Interviewer: A phenylalanine on a loop of the target lies amid several binder side chains. The target is a putative BsuPI-related proteinase inhibitor from Alkaliphilus, possibly one domain of it.

Target: MKLVGGYEKESNGIEINFQLENMLNNSVSLTFPSGQQYEIYIVNDGGEEVYRYSEDRFFTMAMMMKQLEPGERLSWKEVWNYTNKAGQKLTNGQYKVYVELKAMADDPGIVSRSNLQLTLELNI

Starting minibinder: QRLITVPIAYNPDDDDGDEDEDGDYEIEEFRVPEEVLRRHGFDPSRSRFLDRRKARLIKRILRELQ

Predicted complex (target, then binder):
Amino acid sequence: MKLVGGYEKESNGIEINFQLENMLNNSVSLTFPSGQQYEIYIVNDGGEEVYRYSEDRFFTMAMMMKQLEPGERLSWKEVWNYTNKAGQKLTNGQYKVYVELKAMADDPGIVSRSNLQLTLELNI
Amino acid sequence: QRLITVPIAYNPDDDDGDEDEDGDYEIEEFRVPEEVLRRHGFDPSRSRFLDRRKARLIKRILRELQ
Repeated sequence: MKLVGGYEKESNGIEINFQLENMLNNSVSLTFPSGQQYEIYIVNDGGEEVYRYSEDRFFTMAMMMKQLEPGERLSWKEVWNYTNKAGQKLTNGQYKVYVELKAMADDPGIVSRSNLQLTLELNI
Repeated sequence: QRLITVPIAYNPDDDDGDEDEDGDYEIEEFRVPEEVLRRHGFDPSRSRFLDRRKARLIKRILRELQ
């Protein structure tokens, strides 16, 4: 299993799409400790964090379990509008987009933490 | 004015106010001005997680504001 994805550039931002598919022949169970299923943060080439998905959101504290049957897929999308945390529109530059599922596998021998992480490179 | 996304759980059957029931529930997301949340003692910079008590309180606040 490996978190994979990409983004589509639009005039006012990007749409980040990411998915996890069970490529194994058996069910895999994932536990999300809270309503936060993922984190996304974006860093410029100077190392400054310009966006964090969780910054402007509350989440529920409810634990959620999800089972993925063989070939079953979870999919997510999020939008970033090219604005930094001060609300300024970013017009060009190099960025790295980090995506992390906030899940734990019930069997860590089957799914590792790195399988639940994704890095994308973005030029604006 | 900065908007904060707040998840509120509800039971679509809508015959009780208890989100703890083992039935299906759905999440509705509300865009709430940060100022309103801070006025009622909620600071997203200190904690981003809502337990059920806090979620019910925010739900009540939003109903009163219409």

How do they meet?

Designer: Every structure and binding outcome here is computed, not measured. That phenylalanine is F58, in the target's loop from S54 to M63. The binder's first strand pairs with this loop on one side, and its residues 48 to 50 run along the other.

Interviewer: What does P44L do?

Designer: The binder's loop residue P44 rests on the target's F58. Leucine is predicted to be helpful, making this the current lead. It keeps F58 and reaches D56, although binder I4 loses target R57. The longer hydrophobic side chain probably covers the site better.

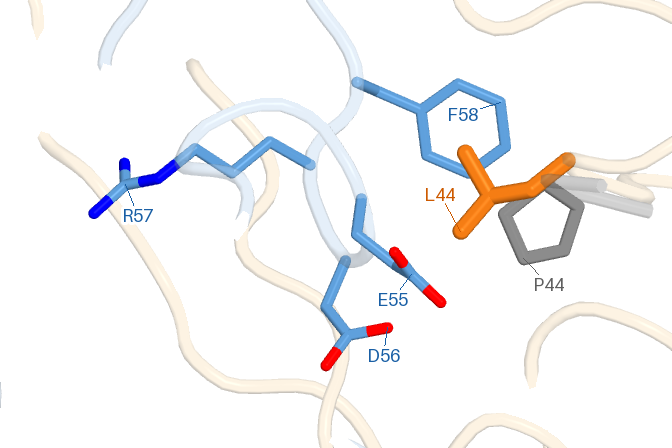
P44L beside target E55 to F58, with the old side chain gray, the new one orange and target residues blue. Throughout, dashed lines are the polar contacts of just the one model drawn; a bond that most other predictions lack is treated as absent in the text.

Interviewer: And L44D/F49L?

Designer: L44 touches the target's D56 and F58, while F49, also in a loop, lies against S34, F59 and M61. The prediction is very harmful, with no reliable binding arrangement. Aspartate may repel D56 and suit F58 poorly, or leucine may cover less than the ring did.

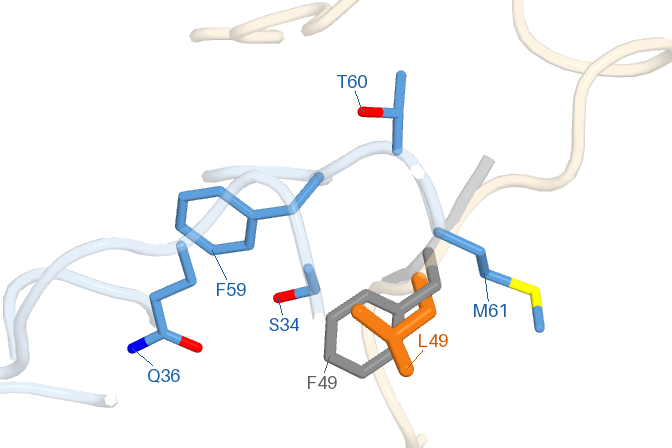
F49L near target S34, Q36, F59, T60 and M61.

Interviewer: What about T5N/L44M?

Designer: T5, in the first strand, makes backbone hydrogen bonds with target D56 and F58 and touches R57. L44 meets D56 and F58. This pair is predicted to be very harmful too. N5 retains those contacts, M44 keeps only F58, and binder R2 gains packing against D56. Such small shifts explain little, though asparagine generally favors strands less than threonine.

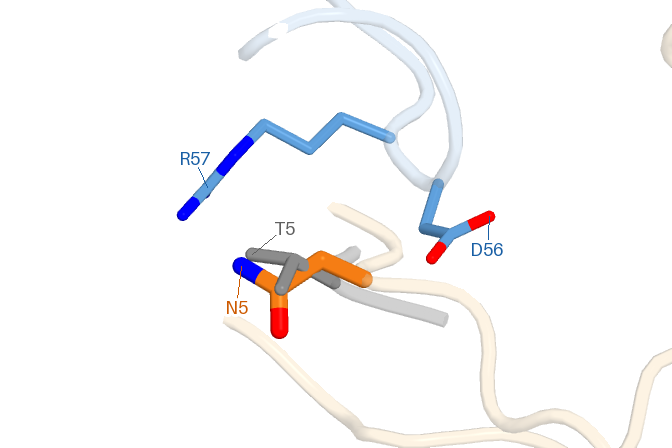
T5N with target D56 and R57.

Interviewer: How does L50Q fare?

Designer: The loop residue L50 leans on target F58 and bonds through its backbone to F59 and M61. Glutamine is predicted to be severely harmful, leaving no dependable model of the complex. It could make the same backbone bonds, so the likely problem is a polar amide replacing hydrophobic cover on F58.

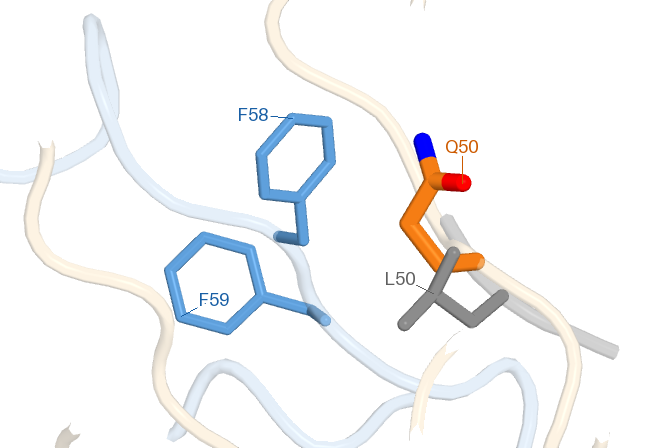
L50Q beside target F58 and F59.

Interviewer: Take R2Q/T5D.

Designer: Near the binder's N terminus, R2 forms a salt bridge with target D56 and a hydrogen bond to E55's backbone. T5 pairs with D56 and F58. Together the substitutions are predicted to be very harmful, and the binder's placement becomes uncertain. Removing a positive charge and adding a negative one near two acidic residues may be responsible.

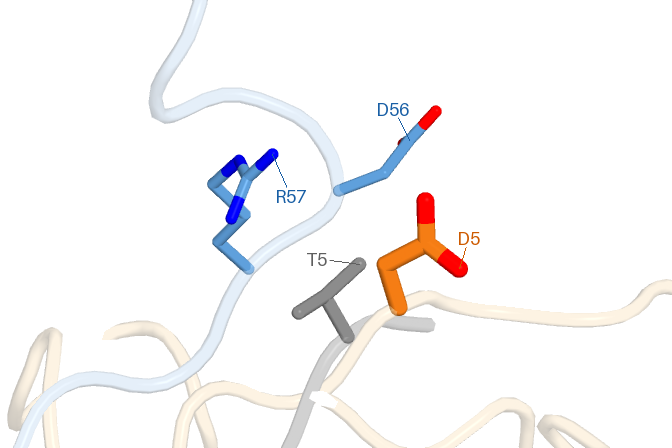
T5D near target D56 and R57, overlaid on the earlier design's pose.

Interviewer: And R2H/D51Q?

Designer: R2 has those links to E55 and D56, while the binder's loop residue D51 only grazes target M61. Again the prediction is strongly harmful, without a trustworthy pose. Shorter, mostly neutral histidine would struggle to maintain the salt bridge, but D51Q could also contribute.

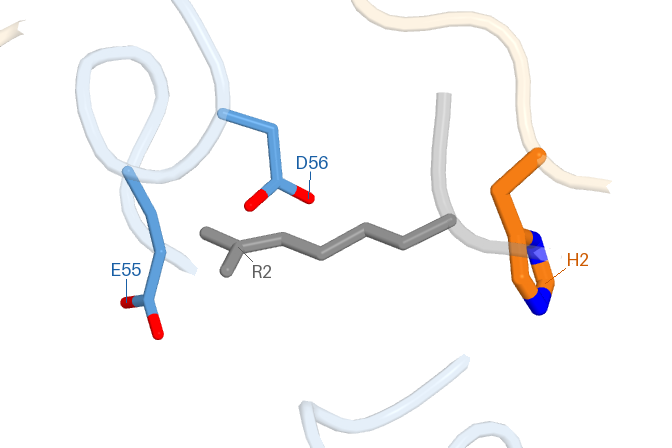
R2H near target E55 and D56, overlaid on the earlier design's pose.

Interviewer: What happens with I4A/L44M?

Designer: I4, on the first strand, and L44 both sit against target D56 and F58. Changing them is predicted to be very harmful, and no convincing complex emerges. Alanine probably leaves a gap beside F58. However, both designs containing L44M fare badly, so methionine may share the blame.

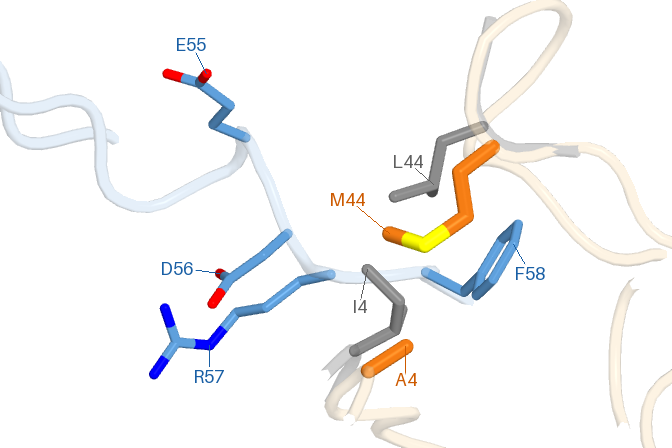
I4A and L44M around target E55 to F58.

Interviewer: What about P7Q/A55S?

Designer: P7, in the first strand, touches target F58, F59 and T60. A55, in the second helix, has no stable target contact. The pair is predicted to be helpful and becomes the current lead. Q7 hydrogen-bonds to the backbones of G35 and T60, and its own backbone bonds to F58. The binder's V6, A9 and Y25 gain F58, T60 and A62 respectively, while its R48 stops packing against E55. Proline lacks a backbone NH, so replacing it plausibly extends the strand pairing, though A55S is not tested separately.

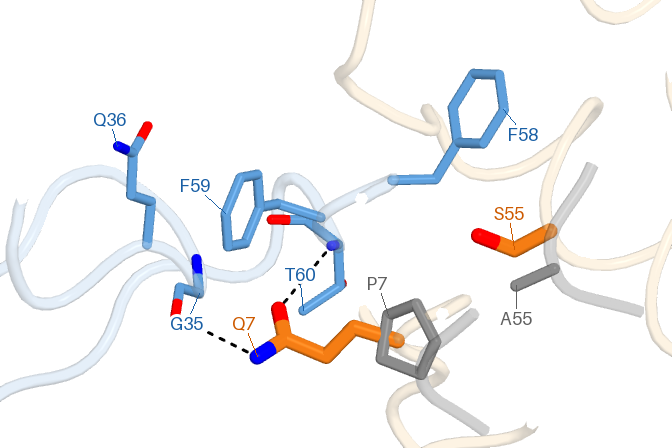
P7Q and A55S, with target G35, Q36, F58, F59 and T60.

Interviewer: How about D51N?

Designer: D51 just brushes the target's M61. Asparagine is predicted to be harmless but no improvement, so the current lead stays. It brushes M61 likewise, suggesting the charge is dispensable.

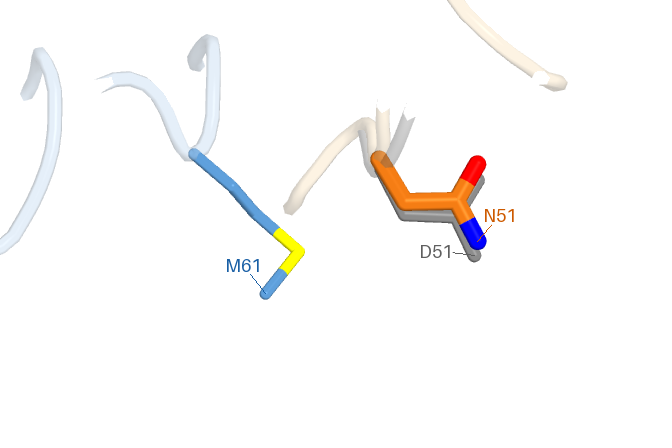
D51N beside target M61.

Interviewer: And D51E?

Designer: From the same faint contact, glutamate is predicted to be very harmful. It still skims M61, but binder L44 loses target D56, and R48 stops packing against F59. Since asparagine is tolerated, the extra length may disturb the binder's loop.

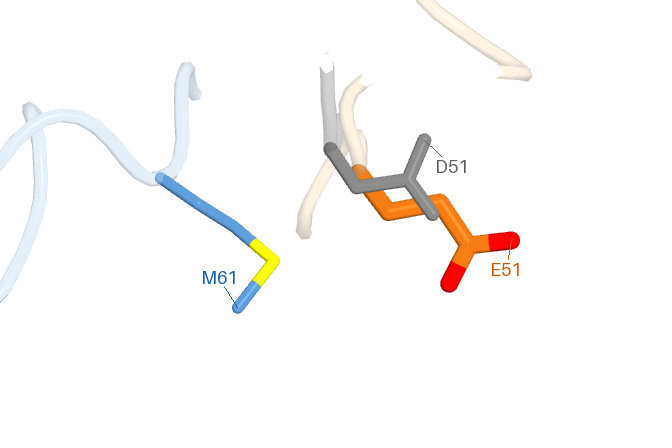
D51E beside target M61.

Interviewer: What does D51N/K54R do?

Designer: D51 grazes M61, and the binder's K54, in the second helix, has no lasting target contact. The combination is predicted to be neutral and is not kept. N51 still grazes M61, and R54 just reaches F58, apparently too lightly to matter.

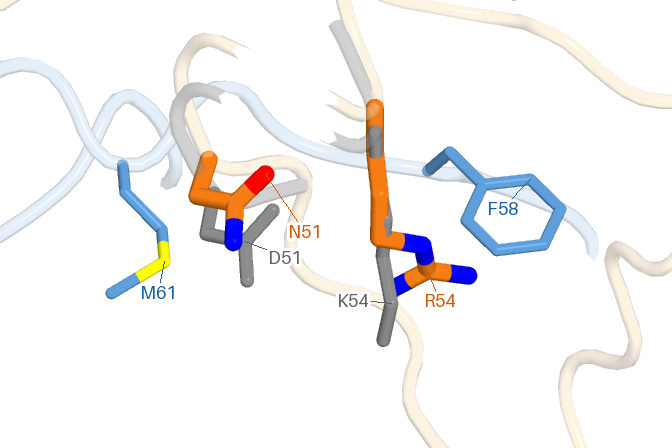
D51N and K54R with target F58 and M61.

Interviewer: And E35S/D51N?

Designer: The binder's E35, in the first helix, makes no steady target contact, and D51 makes only its faint one. This is predicted to be harmless, leaving the current lead in place. Serine also stays off the target, which probably explains the tolerance.

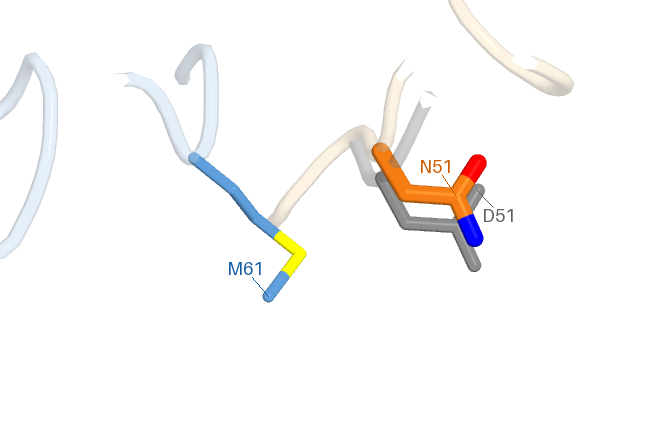
D51N next to target M61.

Interviewer: What about I4Y/F49H?

Designer: I4 contacts target D56 and F58, and F49 contacts S34, F59 and M61. The design is predicted to be harmful. Y4 keeps its partners, but H49 trades its packing for a hydrogen bond to S34. Binder R48 gains F58 but loses its bond to S54, and Q7 and L44 pack less. Lost hydrophobic cover is a plausible cause, though tyrosine's bulk may contribute.

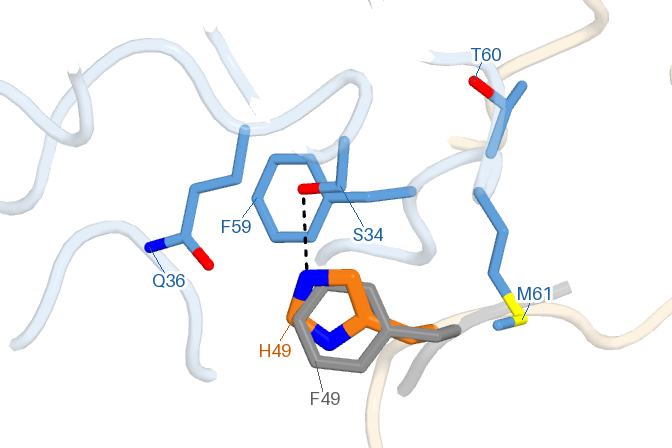
F49H near target S34, Q36, F59, T60 and M61.

Interviewer: How does R48E/D51N turn out?

Designer: The binder's R48 hydrogen-bonds to the backbones of target S54 and E55, touches S54 and F59, and pairs with F59's backbone. D51 skims M61. The predicted effect is harmful. E48 keeps the F59 pairing and touches F58, but the other hydrogen bonds disappear, and binder L44 and F49 lose D56 and M61 respectively. D51N is harmless alone, which points to glutamate, unable to donate those bonds and placed near acidic residues.

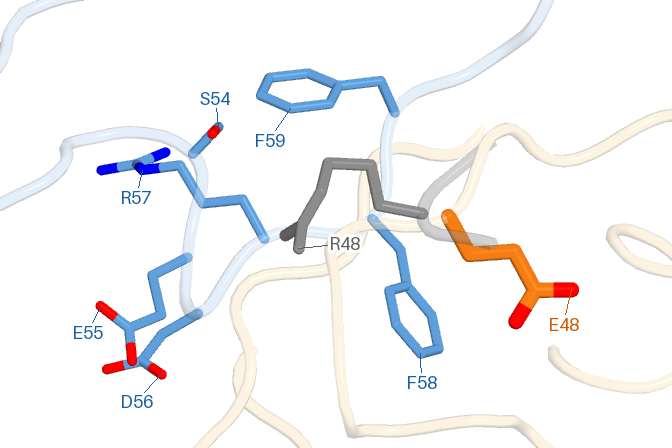
R48E alongside target S54 to F59.

Interviewer: And R2N/V6I?

Designer: R2 forms its salt bridge with target D56, and V6, in the first strand, touches F58. These substitutions are predicted to be highly harmful. I6 keeps F58, but N2 lets go of the target, and binder L37, L44 and R48 lose contacts too. Every design replacing R2 fares badly, which implicates the salt bridge, although each carries another substitution.

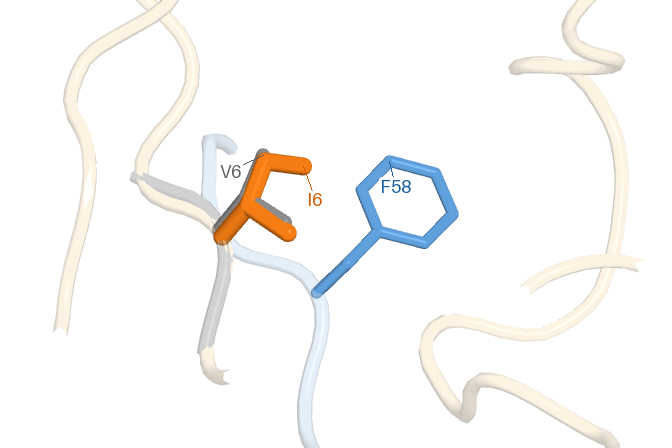
V6I beside target F58.

Interviewer: What about I8L/K54R?

Designer: Neither the binder's I8, in the first strand, nor its K54 steadily touches the target. The pair is predicted to be helpful and becomes the current lead. L8 stays off the target and R54 grazes F58. Binder I27 gains T60 and R48 regains packing against E55, while V6, A9 and L37 lose contacts. K54R made no difference alongside D51N, so I8L may be adjusting how the binder sits, but the contacts give no clear explanation.

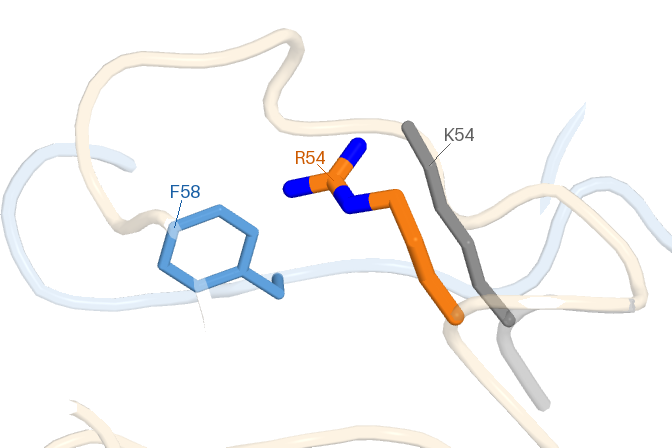
K54R near target F58.

Interviewer: Which design is best overall?

Designer: That one, carrying P7Q, I8L, P44L, K54R and A55S. It is predicted to bind far better than the start, with a confidently modeled interface.

Final minibinder: QRLITVQLAYNPDDDDGDEDEDGDYEIEEFRVPEEVLRRHGFDLSRSRFLDRRRSRLIKRILRELQ

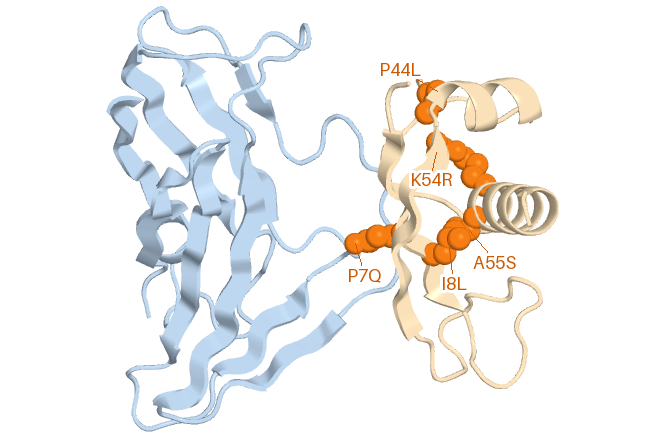
The final complex, with the target pale blue, the binder pale orange and the substituted side chains as orange spheres.

Interviewer: So what does this target want from a binder?

Designer: The predictions favor hydrophobic side chains around its F58, supplied by binder I4, F42, L44 and L50, with aromatic F49 against its F59 and M61. They favor backbone pairing through T5, Q7, R48 and L50, with glutamine at 7 also reaching the backbones of target G35 and T60. Arginines at 2 and 48 suit the target's acidic E55 and D56, binder E29 complements its R57, and Y25 and I27 extend the interface toward A62 to M64.

They disfavor glutamine at 50 and glutamate at 51, where short aspartate or asparagine fits. Less certainly, because the evidence comes from paired substitutions, they argue against proline at 7, acids at 5, 44 or 48, shrinking I4 or F49, and giving up R2.